# Shaping an antibody against a four-helix bundle

A histidine at the end of a helix, with glutamates and aspartates all around it, marked the site that this antibody Fv faced. The target was a four-helix bundle copper-binding protein from Verrucomicrobiota. Every structure and outcome described here is a computed prediction, plausible but never checked by experiment.

Target sequence: MQAQHISAQQHVGVAKSAAEISKRTQNLAQVYSTLQFLERCVSACEVLADELGPETYTHPLHEHINECIVASENLSGAMVRESRFSIHYAEVCIAACANLADECVHAEAVTALRCAELCGDAIDMIRDDFAIASSN

Starting antibody: VH: EVQLVQSGAEVKKPGESLKISCKGSGYDFTEALIAWVRQMPGKGLEWMGMIRPRFDSTRYSPSFQGQVTISADKSITTAYLQWSSLKASDTAMYYCARGNLESETSLAYWGQGTLVTVSS VL: DIVMTQTPLSSPVTLGQPASISCRSSQSLLYSKGDYYLSWLQQRPGQPPRLLIYKATNRDSGVPDRFSGSGAGTDFTLKISRVEAEDVGVYYCMQYYDSPRTFGGGTKVEIK

A model of the two together, with the target as the first chain:
């Protein structure tokens, strides 16, 4: 979810409507949930990378793992900073997670399947937070 | 216990469509990869592609990409292999097979096969 | 695609004698934690394939102990210590390291 910018046009010290306060509270809760999930996604990627070992370094899965980690960390940072570019980081992260998930779902390794699950969940949460439509 | 039961033999003419089935039982259908394997008369085994039903995600061998469609219906624990227009060269035995997650093994359990004959 | 080269094409064996089947992959099949993603399948005449060995060395449930798998890297072997009449059929190696999965060309074991 993109961080809400409270414009200077909103009066400081004036109580916002109950609907506006409720929406802001929902947005913060969703951002927190997404940040937690991105951390879990990175953790799952790291577990998968450790399992694969060094002889598999040239396997495409390593590149996808690295891209997903970087994209997830970049989006997390952007969300924490309330960057106005957070939606672009979100789109990159969705693409990185989707590419990794696609590679993982065809593997027989259980840790790859766990990683694919978390990537799919992360994509769904990011789309909801940033109101990005599904690609179906 | 784990069973893959395939639909019966088919005799078809070139140009006709066909959809054959593989019904799984005795396991969580959504968790295992289901693959389709072709065996032409007197020949070896050829991996055609697979689906992981949980994600509705398919992967095809390059030789079969665009030639067949693999799908699944989770509600009846059934995977499918489908042609829109059969050729005489599609005459073969077709097997479904599933992986075993506990052993991290592909093609651990096999269906009985479906013989497809395509002739003028 | 990973190419699987299987030898011999045919292995006529005297009943009770050993048989050895070789399989070579075009790249290493080491996937994780010392596991090679290679299987051996048996196809008896008129039957579907049956899993014998997974991860190069592990016998599947119900497979007699006269079957053993060995190997590492790109070179793998299936051994039958004493061939029995029921062992007649075609044996395939298969890699599941990457997609697409690929099979060796098969080795026909028959009693001479």

Antibody residues carry the prefix H: or L: for the heavy or light chain and are numbered sequentially along each. Residues without a prefix, such as that histidine, H106, belong to the target. Each design was built on and compared with the best one so far, the incumbent.

## The turn from V105 to E108

The first design combined H:L33→R + H:R52→Y. H:L33, in CDR-H1, grazed the stretch from V105 to E108. H:R52, in CDR-H2, hydrogen-bonded to the backbone of V105 and A107 and rested against V105 and L113. If tested, this pair should come out about level with the incumbent, so it was not kept. H:R33 took over the backbone hydrogen bonds while H:Y52 covered V105 and L113, suggesting that one arginine had stood in for another.

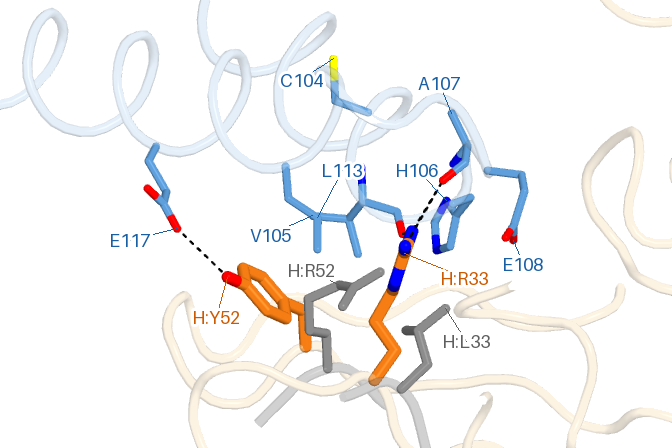
H:L33→R + H:R52→Y near V105, A107 and L113, with old side chains in gray, new ones in orange and target residues in blue. Only one of the repeated predictions is pictured each time, with dashes for its possible hydrogen bonds; the description keeps to bonds found in a majority of the models.

Next came H:S106→F, replacing a CDR-H3 serine that touched and hydrogen-bonded to E108. In our computational screen it was predicted to leave binding essentially unchanged, and the serine stayed. The ring lay against E108 but could not supply the hydrogen bond. E108 also switched its salt bridge from L:R101 to H:R52, so gains and losses may have cancelled.

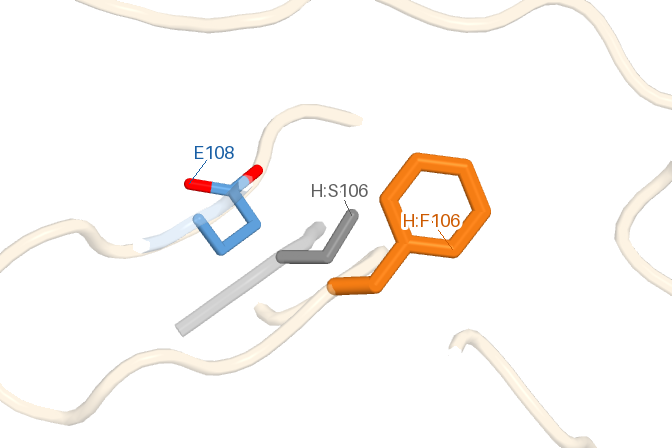
H:S106→F beside E108.

## The helix face around L113 and E117

H:R52→N + H:F55→L changed both the arginine at the turn and a CDR-H2 phenylalanine lying across V105, A116 and E117. The sequence containing them was predicted to bind far more loosely and was dropped. No reliable bound structure emerged. The smaller side chains may have left V105 and its neighbors poorly covered, though neither mutation could be blamed alone.

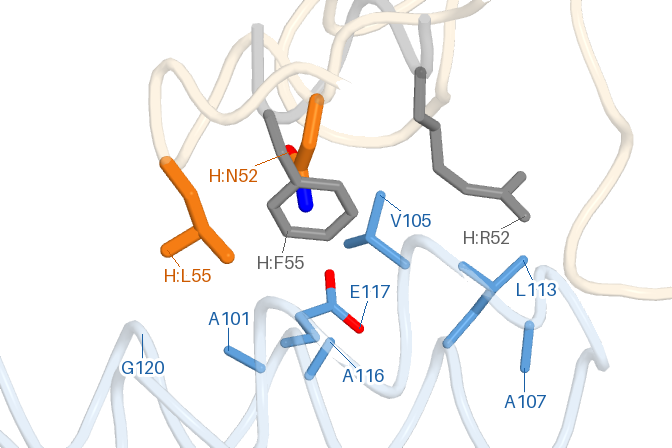
H:R52→N + H:F55→L near V105, L113, A116 and E117.

In H:R54→V + H:E104→D, the original CDR-H2 arginine formed a salt bridge with E117. The CDR-H3 glutamate touched E108 and A109, hydrogen-bonded to the V110 backbone and sat near the similarly charged E51. In a test, this design should fall far behind the incumbent, which stayed. Its placement on the target was uncertain. Valine cannot form a salt bridge, and the shorter aspartate might not have reached V110.

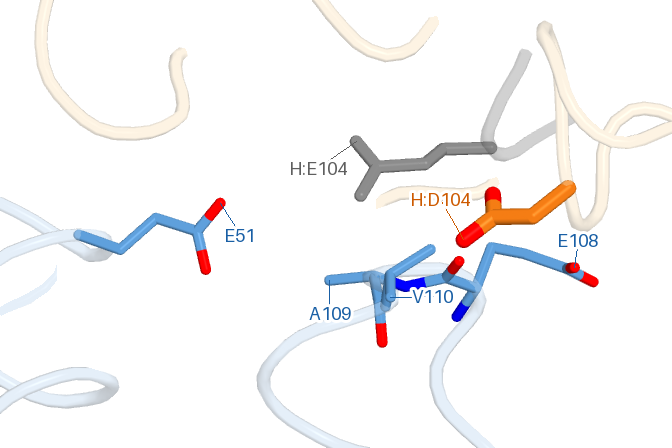
H:E104→D laid onto the incumbent's pose, near E51, E108, A109 and V110.

H:R54→K + H:N100→D altered the same partner of E117, along with a CDR-H3 asparagine that had no lasting target contact. The screen predicted about the same binding, and neither mutation was retained. Lysine preserved the salt bridge and the aspartate stayed unengaged. In this arrangement, either long, positive side chain apparently served E117.

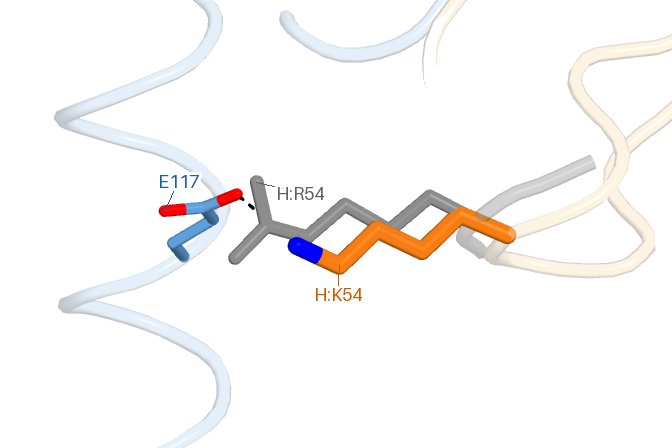
H:R54→K beside E117.

H:L101→E + L:D98→S replaced a CDR-H3 leucine resting on L113 and a CDR-L3 aspartate near the like charge of E103. This sequence was modelled as binding far more loosely and was discarded, with no dependable structure to inspect. Removing the aspartate should have eased repulsion, so the likelier cost was a new negative charge against nonpolar L113 on an already acidic surface. The mutations were not tried separately.

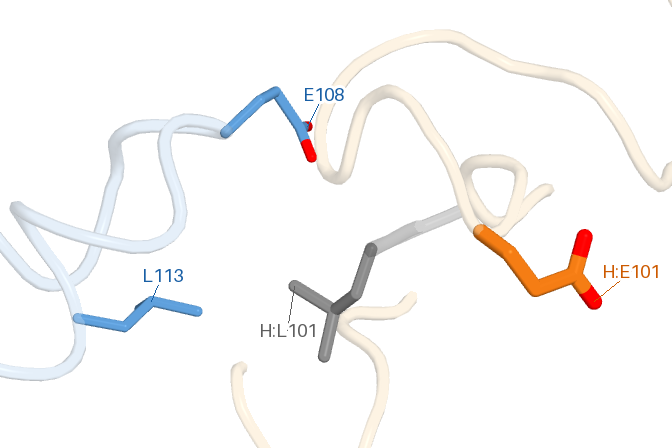
H:L101→E laid onto the incumbent's pose, near E108 and L113.

## CDR-H2 and CDR-H1 across the helices

H:R59→Y exchanged a CDR-H2 arginine that paired with D102 and leaned on H106. If tested, it should finish roughly even with the incumbent, so the arginine remained. Tyrosine kept the histidine contact but lost the salt bridge. Contacts gained elsewhere, including a backbone hydrogen bond between L:K33 and E51, may have compensated.

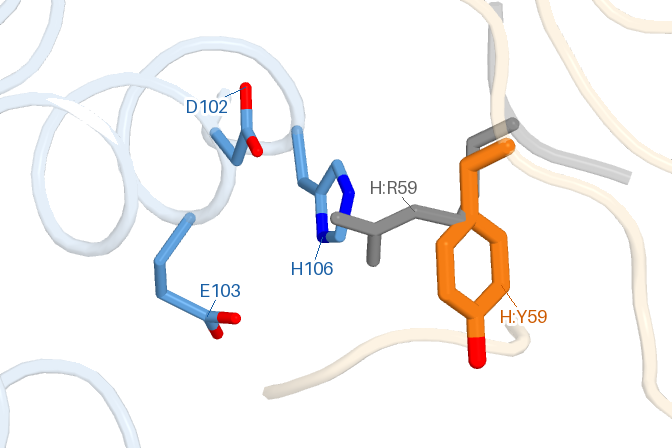
H:R59→Y near D102, E103 and H106.

H:R52→Y was then tried alone, removing the arginine that touched V105 and L113 and bonded to the backbone of the turn. The screen predicted stronger binding, and this became the incumbent. Tyrosine settled against V105, while H:F55 gained contact with A101 and G120 and H:R54 moved its salt bridge from E117 to D121. H:E104 also no longer sat close to E51. The ring probably let the loop seat better on the helices. Since the same mutation brought no gain alongside H:L33→R, that added arginine seemed to have offset the benefit.

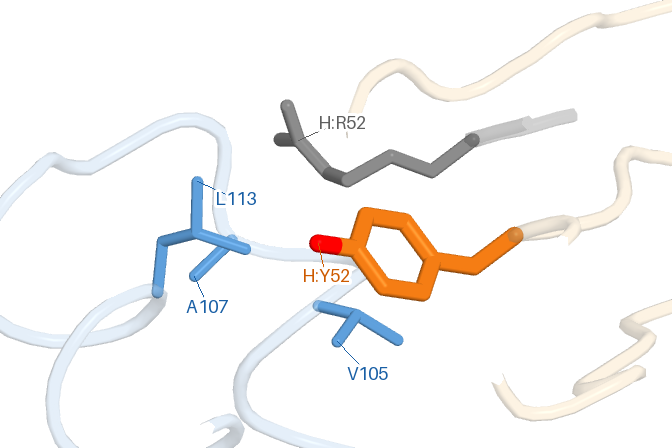
H:R52→Y near V105, A107 and L113.

H:E31→R + H:T58→S followed. The CDR-H1 glutamate had been close to another negative charge, E117, while the CDR-H2 threonine made no persistent contact. The sequence containing both was predicted to bind more tightly and took over as incumbent. H:R31 lay against E117 in a salt bridge, H:R54 regained its own bridge to E117, and H:S58 remained unengaged. Turning repulsion into attraction was the likely reason, although this design alone could not separate the mutations.

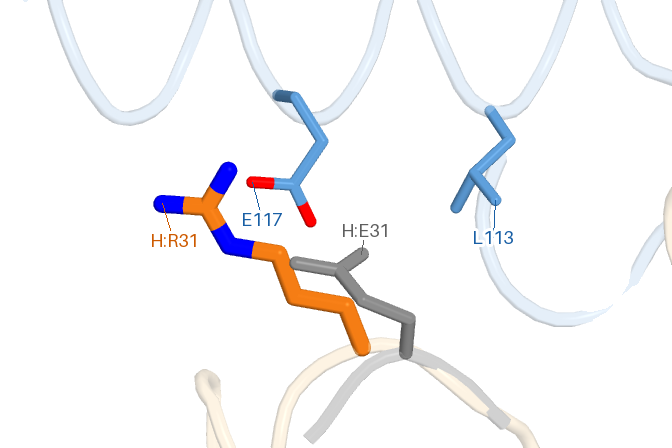
H:E31→R near L113 and E117.

## The loops around E108

H:N100→D returned on its own, at a position still lacking a steady hold on the target. Tested against the incumbent, it should come out about level, and it was not adopted. The aspartate found no partner either. Several neighbors lost contacts with E108 while H:L33 gained one, apparently with little net effect.

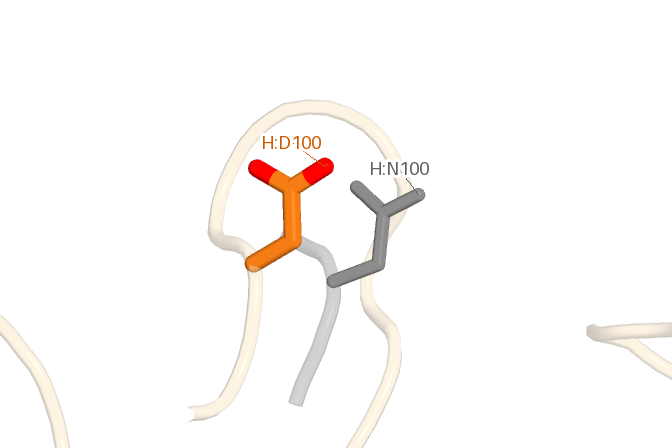
H:N100→D, with no target residue close enough to be drawn.

H:I34→V + L:Y96→V changed a CDR-H1 isoleucine with no regular target contact and a CDR-L3 tyrosine lying against E108. The screen predicted that binding would strengthen, and both mutations were carried forward. L:V96 still touched E108, and H:V34 stayed out of the interface. L:Y31 gained packing against E51, L:Y37 against A109 and H:R54 against G120, while some heavy-chain packing on V105 and E108 disappeared. Smaller side chains may have let the loops resettle, but the contacts offered no clear explanation.

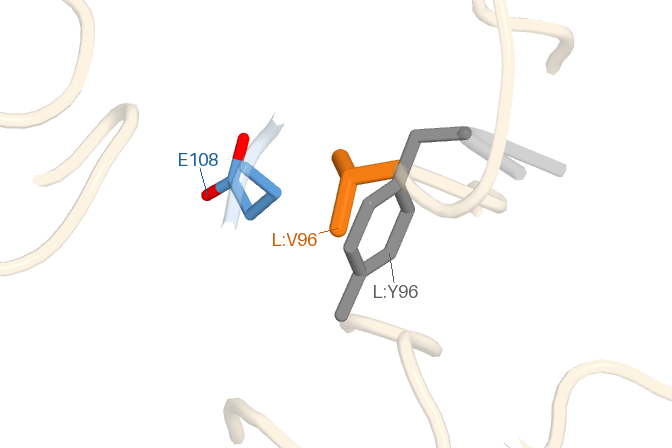
L:Y96→V beside E108.

## The acidic flanks at D121 and E51

H:R54→H + L:Y31→L involved both flanks of the site. By now H:R54 formed salt bridges with E117, D121 and D124 and lay over G120. L:Y31, in CDR-L1, hydrogen-bonded to E51 and nestled against E51, L52 and A109. The resulting sequence was predicted to bind far more loosely and was rejected. It could not be placed with confidence. Histidine is shorter than arginine and mostly neutral, and leucine has no hydroxyl, so either flank could have suffered.

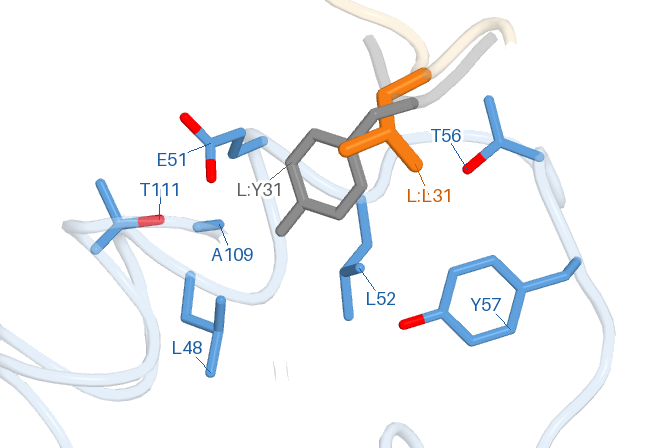
L:Y31→L laid onto the incumbent's pose, near E51, L52 and A109.

H:R54→K changed only the arginine spanning E117, D121 and D124, keeping its charge. If tested, it should land far behind the incumbent, which was retained. Lysine merely brushed D121, and light-chain packing on E108 and A109 was also lost. It had been tolerated earlier, alongside H:N100→D, when this position paired only with E117. Bridging a cluster of carboxylates probably required arginine's broad guanidinium group, which donates hydrogen bonds in several directions.

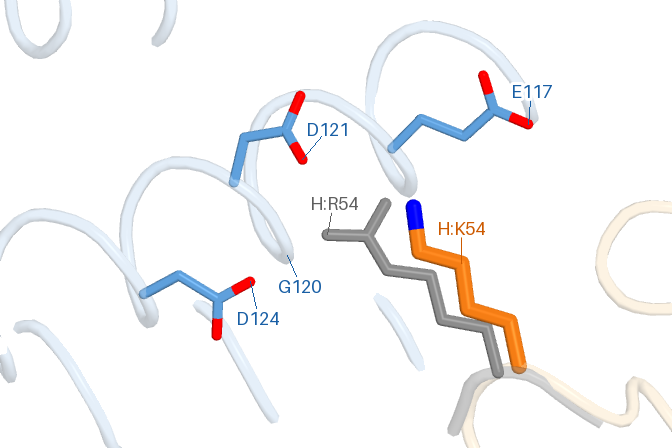
H:R54→K near E117, G120, D121 and D124.

H:R31→Y + H:R54→V replaced both arginines paired with E117, the second of which also reached D121 and D124. The screen predicted much weaker binding, and the incumbent stood. There was no trustworthy pose, but stripping positive charge from beside this acidic stretch was a plausible cause. The share due to H:R31→Y remained unknown.

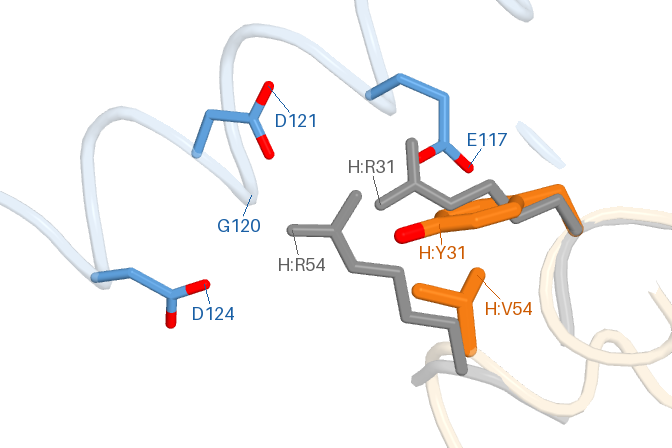
H:R31→Y + H:R54→V laid onto the incumbent's pose, near E117, G120, D121 and D124.

## Beside H106 and across to CDR-L1

H:S58→T restored the original threonine where serine only skimmed H106. This sequence was predicted to bind about as tightly, so serine stayed. Threonine skimmed H106 in the same way, supporting the idea that H:E31→R had supplied the gain when positions H:31 and H:58 changed together.

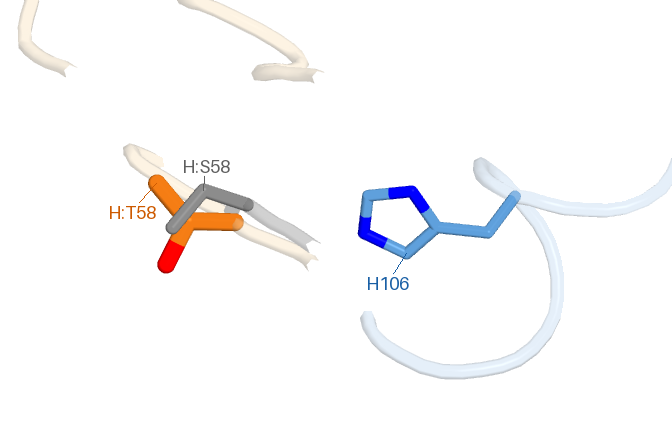
H:S58→T beside H106.

In H:R59→Y + L:Y31→P, the outgoing arginine bridged D102 and E103 and both touched and hydrogen-bonded to H106. The outgoing tyrosine contacted E51, L52 and A109. In a test, this pair should trail the incumbent by a wide margin, and it was dropped. No convincing complex was predicted. Proline would remove the ring and hydroxyl and might distort CDR-L1. However, H:R59 had gained partners since tyrosine was tolerated there, so either mutation could have mattered.

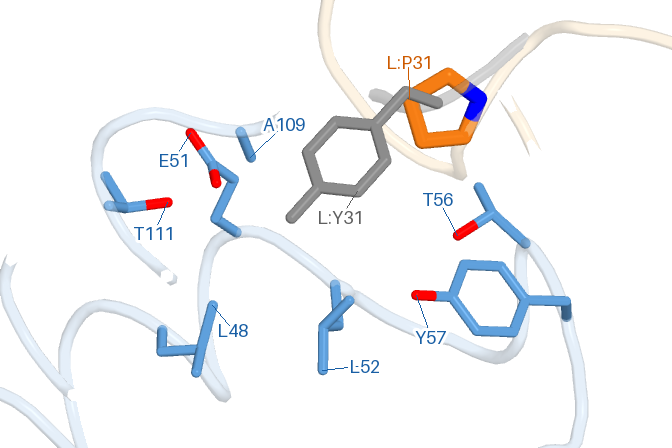
L:Y31→P laid onto the incumbent's pose, near E51, L52 and A109.

## The whole interface

The best design carried H:E31→R + H:I34→V + H:R52→Y + H:T58→S + L:Y96→V and was predicted to bind far better than the starting antibody.

Final sequence: VH: EVQLVQSGAEVKKPGESLKISCKGSGYDFTRALVAWVRQMPGKGLEWMGMIYPRFDSSRYSPSFQGQVTISADKSITTAYLQWSSLKASDTAMYYCARGNLESETSLAYWGQGTLVTVSS VL: DIVMTQTPLSSPVTLGQPASISCRSSQSLLYSKGDYYLSWLQQRPGQPPRLLIYKATNRDSGVPDRFSGSGAGTDFTLKISRVEAEDVGVYYCMQVYDSPRTFGGGTKVEIK

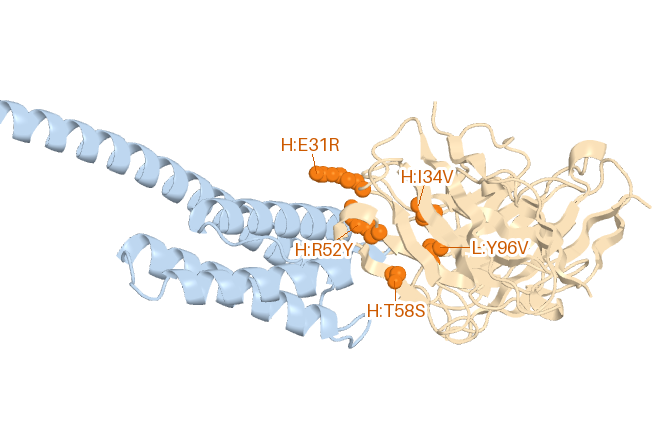
The whole final complex, with the target in pale blue, the antibody in pale orange and side chains that differ from the start as orange spheres.

The predictions favored arginines facing the target's acids: H:R31 at E117, H:R54 across E117, D121 and D124, and, less certainly, H:R59 at D102 and E103. Between these, they favored aromatic rings, with H:Y52 and H:F55 covering the nonpolar patch around V105.

On the other flank, the best model placed L:Y31 against E51 and L52. It surrounded E108 with a salt bridge from L:R101, hydrogen bonds from H:N100 and H:S106, and packing from L:Y37 and the compact L:V96. Position H:58 accepted serine or threonine.

The clearest thing to avoid was replacing H:R54 once it spanned the acidic cluster, even with lysine. On the less direct evidence of paired mutations, the predictions also argued against acids at H:31 or H:101, shrinking H:52 and H:55 together, and giving up the tyrosine at L:31.